The target is restriction endonuclease subunit S from Paenibacillus, possibly a single domain of it: MQLEQCASVTQGAFLNRIQTSPSSDAARLPLYTMKEMNEWLSSEPNIVPEHSQDVFVSKDRMGLLPIAREGLVLLSLTGQRAVALRQEHVGKLIPSNFAIIEPSEVLHPDYLEWFINEHPNSKKQLRVSTQGTSISALSIQMLRTLEIILPPMDEQVKVSIVHRLLHRKNRLVQERTILERHYATQTIIKNLKEENR

The starting binder is a nanobody, numbered sequentially like the target: QVQLQESGGGLVQAGGSLRLSCAASGSVSSIITSGWYRQAPGKEREFVAGINIYDNTAYADSVKGRFTISRDNDTVYLQMNSLKPEDTAVYYCAADEDFYLDPDDPNIYWGQGTQVTVSS

A model of the two together, with the target as the first chain:
């Protein structure tokens, strides 16, 4: 089944067309970024908080902009990886380096994230689509024709649960590793100072 | 190319209602955002309402609560209620292949306009 038969696929907003200077007639919108996507996909926690990247847009047409909501799946057109959006993403502006995929009732968003990122069939299709180019950027039309293996919804849900549990496990393991490294570094620094060398 | 055909304009008394329609033809699958601008005599063209392919909408402050934009396939509607003499203008349908419906976009599509006149 092609993706366009079970989802809508569009491109995010071109920032150069919508950004404006800060003013009383501009609204501040947080931006969904490749950094945010990569942090989720790598399961790397951010122990030191970072502020969001924001853009300013004219208030009058702000409601037309593609705003993240639960149920959407974003795909990086250059990175060829996908993230199903969650509550923490709600309200963020989606820029044009992402495809916006809205699954129909027969396609689970977390299943689609897993299928695009992990299934060998998807990886093969994406590799063939960009083979032999110096710039591996997907088009919206290539995504619309992506062949989806679409099991019954109950099986999609089972895959989704396992996928989310594995992501949570990997995040906790990486968080522990980062904290252990930090503690070890501080202990070494303290010992070096005490030795006065 | 996209062609836009407006209809539904006319003369109405203050407090009355009109419904504008904008039918799109041609390469309509490329349209991301559609909407309405208006231009009163001696004034700049101003944004009225817009709708995108996800049915997200935006309204100018002057029309919020009175106007409703909607779409059905390739046709965009503007339901105008509680009309005021200040709403008198030529109303232009607009369509764009991005999300902002920017009047300065060289690639934006315009209809020919339909006159709305609200008498006091």
């Amino acid at each position: 089944m092609q993706l366009e038969q079970c989802a809508s696929v569009t491109q995010g907003a071109f920032l150069n067309r919508i950004q404006t200077s800060p003013s009383s007639d501009a609204a501040r919108l947080p931006l969904y970024t490749m950094k945010e996507m990569n942090e989720w996909l790598s399961s790397e926690p951010n122990i030191v908080p970072e502020h969001s990247q924001d853009v300013f847009v004219s208030k009058d047409r702000m409601g037309l902009l593609p705003i993240a909501r639960e149920g959407l799946v974003l795909l990086s057109l250059t990175g060829q990886r996908a993230v199903a959006l969650r509550q923490e993403h709600v309200g963020k502006l989606i820029p044009s380096n992402f495809a916006i995929i809205e699954p129909s009732e027969v396609l689970h968003p977390d299943y689609l994230e897993w299928f695009i990122n992990e299934h060998p069939n998807s990886k093969k299709q994406l590799r063939v689509s960009t083979q032999g180019t110096s710039i591996s950027a997907l088009s919206i039309q290539m995504l619309r024709t992506l062949e989806i293996i679409l099991p019954p919804m109950d099986e999609q849900v089972k895959v989704s649960i396992v996928h989310r549990l594995l992501h949570r496990k990997n995040r906790l393991v990486q968080e522990r590793t980062i904290l252990e490294r930090h503690y070890a570094t501080q202990t070494i620094i303290k010992n070096l100072k005490e030795e006065n060398r | 190319q996209v062609q836009l055909q407006e209809s539904g304009g006319g003369l109405v008394q203050a407090g009355g209602s009109l419904r504008l329609s904008c039918a799109a033809s041609g390469s309509v699958s490329s349209i991301i955002t559609s909407g309405w601008y208006r231009q009163a005599p001696g004034k700049e063209r101003e944004f009225v309402a817009g709708i995108n392919i996800y049915d997200n909408t935006a309204y100018a402050d002057s029309v919020k609560g009175r106007f409703t934009i909607s779409r059905d396939n390739d046709t965009v509607y503007l339901q105008m209620n509680s009309l005021k003499p200040e709403d008198t203008a030529v109303y232009y349908c607009a369509a764009d292949e991005d999300f902002y419906l920017d009047p300065d976009d060289p690639n934006i599509y315009w209809g020919q306009g339909t006159q709305v006149t609200v008498s006091s």

All structures and binding effects here are computed, and it would take experiments to confirm them.

Round 1 tries L101M in the binder's CDR3, and predicted binding is about the same. Methionine keeps the backbone hydrogen bond to target R61 but loses leucine's packing against target L64. The binder's F99 picks up contact with L64, which may compensate. The starting design remains the current lead.

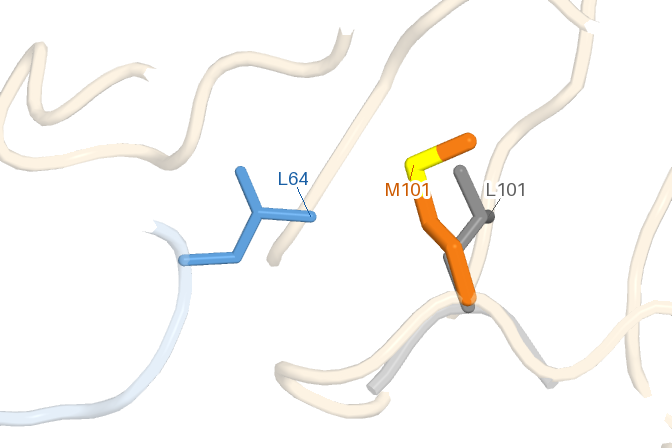
L101M near target L64, with the old side chain in gray, the new one in orange and target residues in blue. These views use one predicted model apiece and draw its polar contacts as dashes; the description keeps to bonds found in a majority of the models.

Round 2 combines N52L+P103T, and predicted affinity falls. In CDR2, N52 hydrogen-bonds to the backbone of target L64, where leucine can only pack. In CDR3, threonine loses proline's faint contact with target R61. The binder's Y100 gains a backbone hydrogen bond with L64, evidently not enough, though either edit could be responsible.

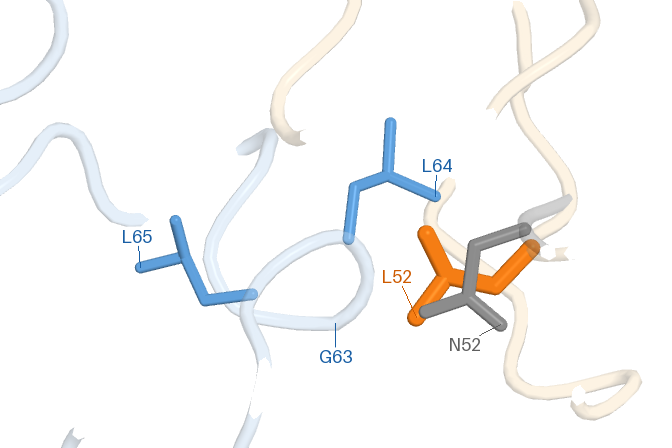
N52L beside target G63, L64 and L65.

With D105Y in round 3, the ranking hardly moves. This CDR3 aspartate forms a salt bridge with target R17, which tyrosine only grazes. The charge pair seems dispensable, perhaps because the binder's D98 also pairs with that arginine.

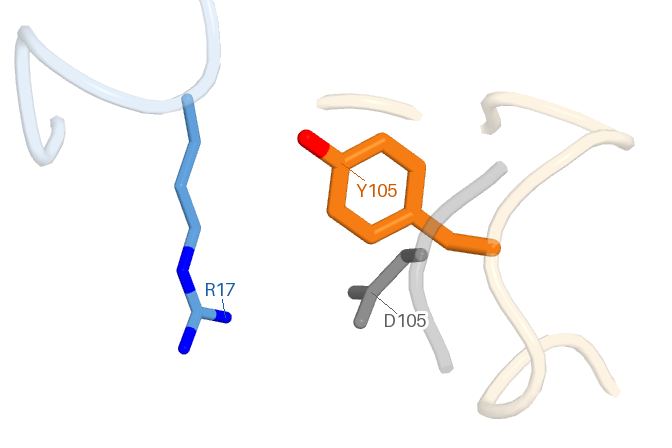
D105Y and target R17.

Round 4 makes Y100H, with a neutral predicted effect. Tyrosine rests against target I18 and L65, while histidine rests against I18 and R17. A backbone hydrogen bond to target R61 also passes from the binder's L101 to H100. The smaller ring appears to trade contacts evenly, and the edit is not kept.

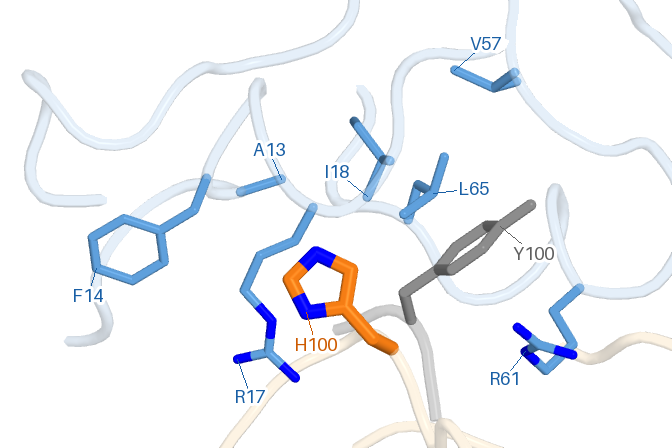
Y100H among target residues including R17, I18, R61 and L65.

In round 5, F99Q is predicted to weaken binding. Both side chains lie against target P66, and glutamine adds a hydrogen bond to the backbone of target Q11, while the binder's Y54 loses its packing on target E102. The new bond probably cannot replace a broad aromatic face against the proline ring.

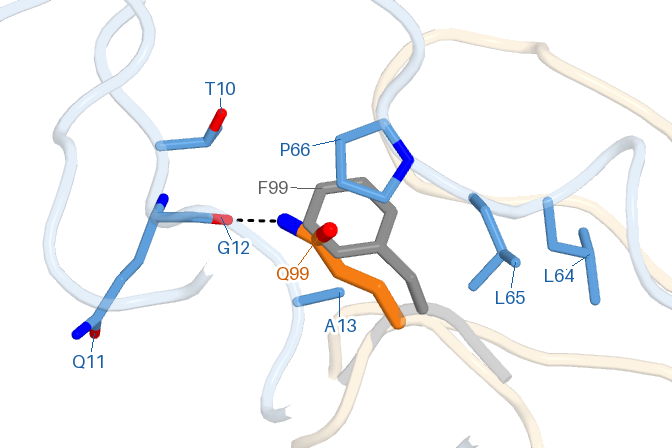
F99Q near target Q11, A13 and P66.

Round 6 tests F99N, which ranks lower than the current lead. The shorter amide likewise touches target P66 and bonds to the Q11 backbone, and the binder's D98 gains contact with target F14. Again, a polar group looks like a poor exchange for the ring.

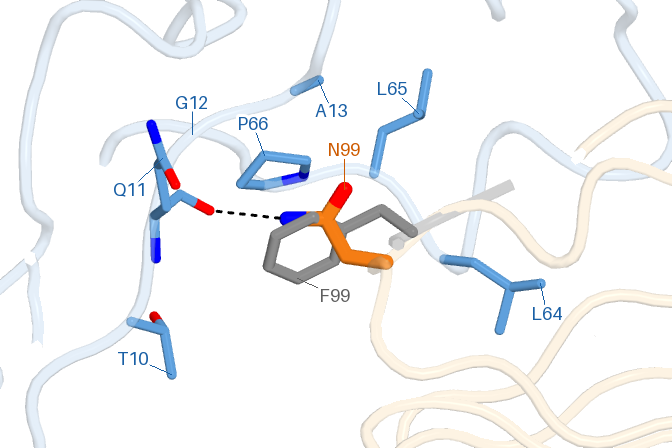
F99N near target Q11, A13 and P66.

Round 7 brings F99M, and predicted binding is weaker. Methionine is nonpolar and still meets target P66, although the binder's Y54 loses its hydrogen bond to target T10. Hydrophobicity alone seems insufficient at position 99, which suggests that a flat, rigid shape matters.

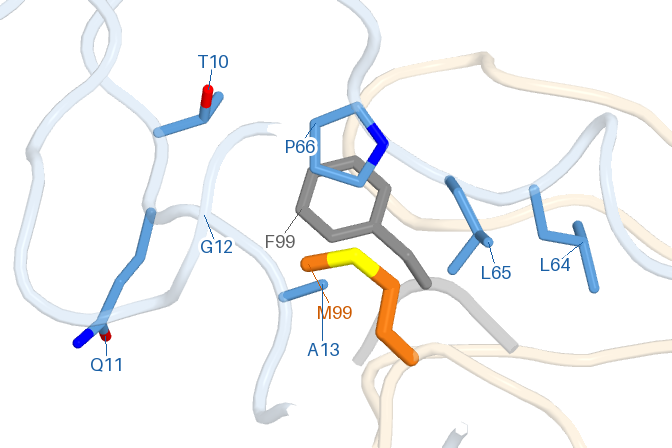
F99M near target T10, L65 and P66.

For G50P+I53M in round 8, the predicted effect is negative. These CDR2 edits turn glancing contacts into packing, proline on target L64 and methionine on target T10, and the binder's D98 reaches target F14. However, the binder's T33, Y54 and A58 lose their packing on target L64, E102 and R61, respectively. One or both edits may shift how the binder sits.

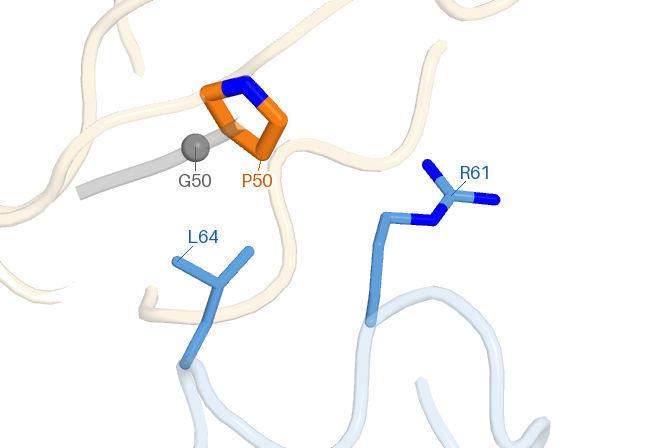
G50P beside target R61 and L64.

D96N, in round 9, leaves predicted affinity roughly unchanged. Neither residue makes lasting contact with the target from this CDR3 position. Nearby, the binder's D98 loses its salt bridge to target R17 and Y100 lets go of target L65, suggesting that neither contact is essential.

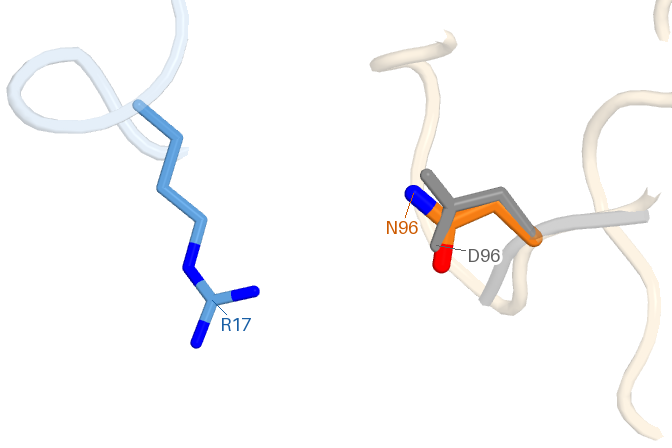
D96N and target R17.

Round 10 introduces G50R, and predicted binding is much weaker. Glycine only brushes target L64, and with arginine the complex cannot be modelled with confidence, so there are no new contacts to read. A long, charged side chain plausibly has no room here.

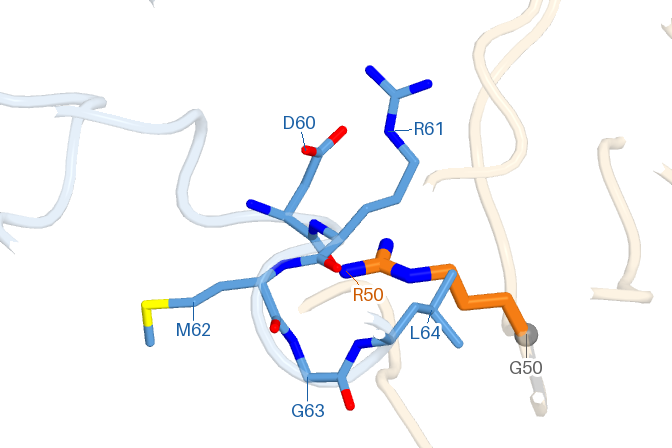
G50R laid onto the earlier design's pose, near target D60, R61 and L64.

Round 11 tries Y54H in CDR2, and it ranks about level with the current lead. Tyrosine hydrogen-bonds to target T10 and packs against E102, whereas histidine bonds to both and touches target I100. The binder's N56 gains a bond to the target L65 backbone, and framework F47 loses contact with target D60. The added polar contacts bring no evident benefit.

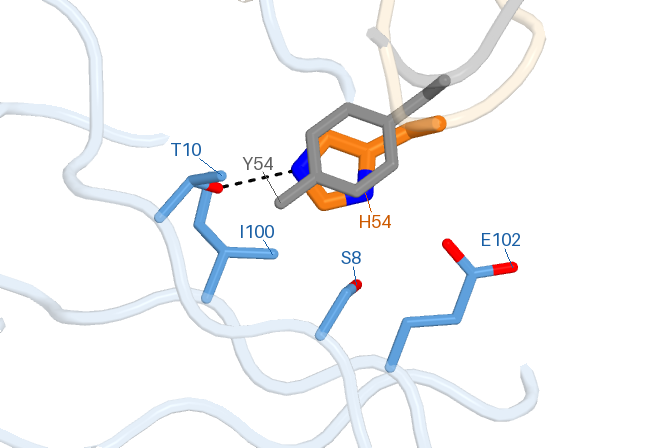
Y54H among target S8, T10, I100 and E102.

In round 12, T33N lowers predicted affinity. Old and new residues both sit against target L64 from CDR1, so the contacts do not explain the drop. Threonine's methyl group may simply suit a leucine better than an amide does.

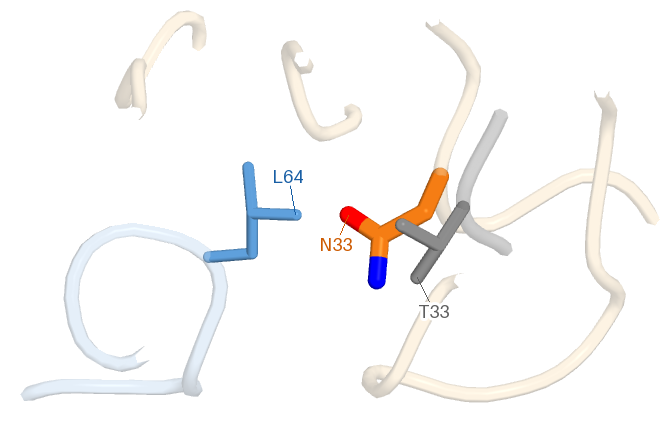
T33N beside target L64.

Round 13 makes Y54F, and predicted binding is stronger. Removing the hydroxyl gives up the hydrogen bond to target T10, and the ring moves its packing from target E102 to I100. The binder's F47 also loses contact with target D60. Since the polar histidine reached I100 without a gain, this patch of target strand seems to prefer a wholly nonpolar ring. The variant becomes the current lead.

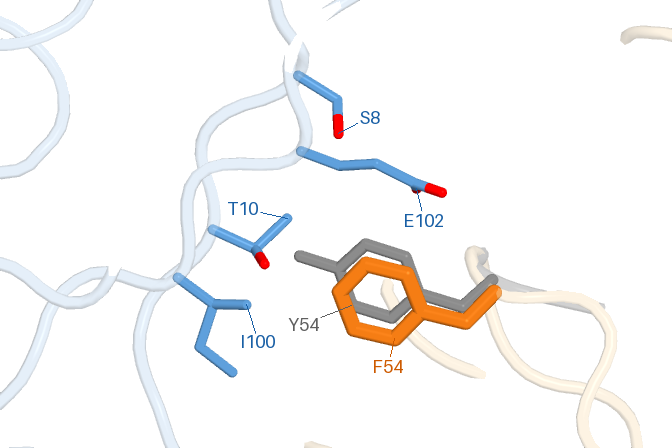
Y54F among target S8, T10, I100 and E102.

Round 14 pairs F54Y+T57V, and the predicted effect is negative. Tyrosine regains its bond to target T10 and packs on I100 and E102, and the binder's F47 returns to target D60. Valine, like threonine, only skims target G63 and L64. Undoing the previous round's edit is the likeliest cause, although T57V is not tested alone.

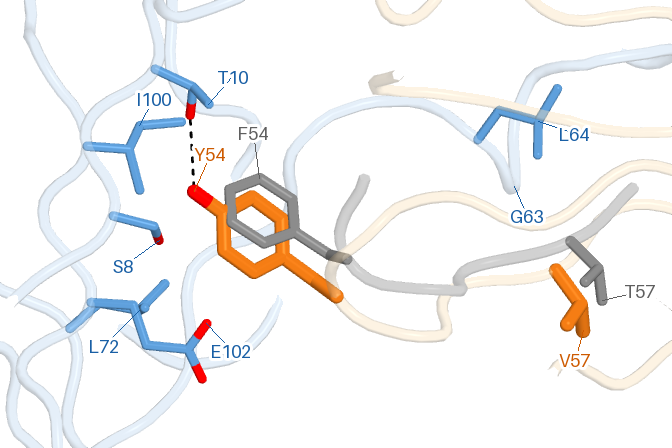
F54Y+T57V with target T10, G63, L64, I100 and E102.

With I53D in round 15, the design ranks lower. In the current lead, I53 packs against target T10, and aspartate makes no stable contact. The binder's F99 also loses target A13, while F47 gains target D60 and L64. Replacing a nonpolar contact with an unpartnered charge probably accounts for the decline.

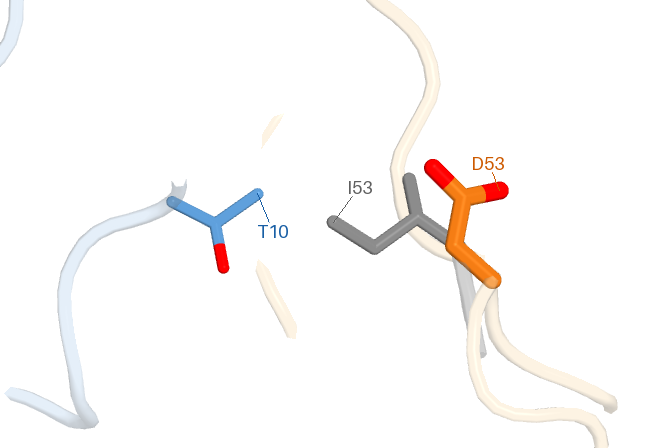
I53D and target T10.

Round 16 combines D98E+F99M, and predicted affinity falls sharply. Glutamate keeps the salt bridge to target R17 and adds packing on F14 and R17. But where the current lead's F99 spans target G12, A13, L65 and P66, methionine retains only P66. The binder's F54 also slips from target I100 to T10, and F47 picks up target D60 and L64. F99M was unfavorable alone in round 7, so it likely contributes, while the share of D98E is unknown.

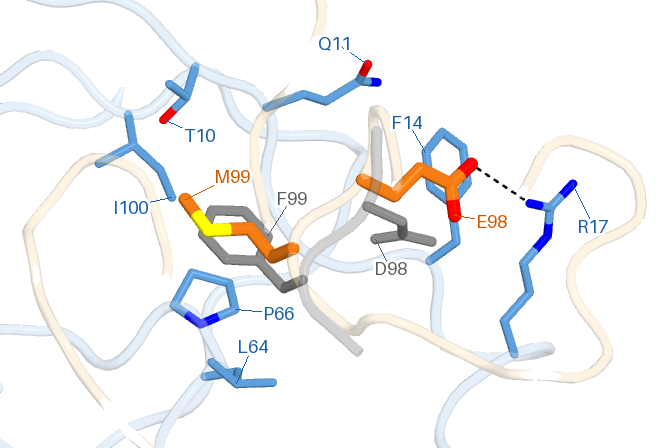
D98E+F99M near target F14, R17 and P66.

In round 17, F99W is predicted to strengthen binding. Tryptophan gives up target G12 but still covers A13, L65 and P66, and it hydrogen-bonds to the target Q11 backbone. The binder's F54 adds packing on target E102. Glutamine and asparagine made that Q11 bond too and ranked lower, so the advantage seems to lie in offering it together with a large aromatic face. F99W joins Y54F in the current lead.

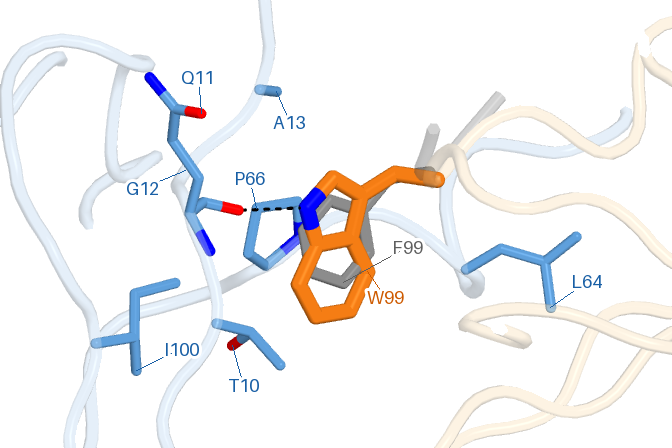
F99W near target Q11, A13 and P66.

Round 18 tests N56S+D102V, and predicted affinity rises. In CDR2, asparagine only grazes target G63 and L64, while the shorter serine hydrogen-bonds to the G63 backbone. In CDR3, valine packs against target R61, which aspartate hardly reached, and may suit the nonpolar stem of that arginine. The binder's F54 gains target L72, and L101 loses its backbone bond to R61. Both edits are kept, though their contributions cannot be separated.

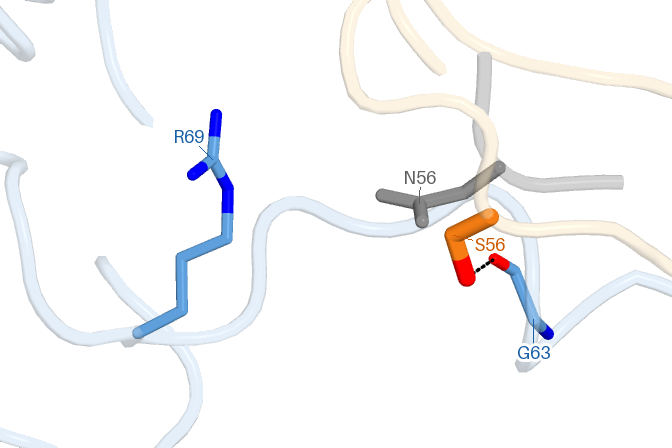
N56S with target G63 and R69.

The best design carries Y54F+N56S+F99W+D102V, has a confidently modelled interface and ranks far above the start: QVQLQESGGGLVQAGGSLRLSCAASGSVSSIITSGWYRQAPGKEREFVAGINIFDSTAYADSVKGRFTISRDNDTVYLQMNSLKPEDTAVYYCAADEDWYLVPDDPNIYWGQGTQVTVSS

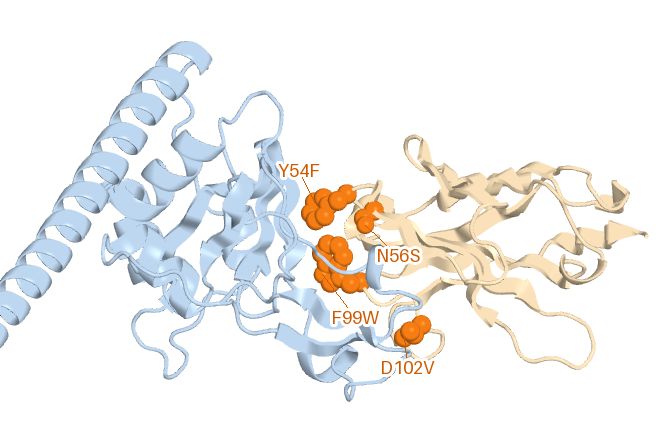
The whole final complex, with the target in pale blue, the binder in pale orange and side chains that differ from the start as orange spheres.

Against this target, the predictions favor aromatic rings at binder positions 99 and 54. Position 99 does best with tryptophan, lying across target A13, L65 and P66 while bonding to the Q11 backbone. Position 54 does best with phenylalanine, which ends up against target R69, L72, I100 and E102.

Between these sites, target L64 is surrounded by the binder's T33, A58 and L101, while the small polar N52 and S56 bond to the target backbone at L64 and G63. Target R61 takes a hydrogen bond from framework Y37 and packing from the binder's F47, A58 and V102. Binder position 100, against target R17 and I18, accepts tyrosine or histidine, and individual salt bridges to R17 appear to matter little.

The predictions favor keeping glycine at binder position 50, threonine at 33 and a nonpolar residue at 53. They argue against amides or methionine at 99, aspartate at 53 and, most strongly among single edits, arginine at 50. Extra hydrogen bonds look most useful here when the nonpolar packing around them is preserved.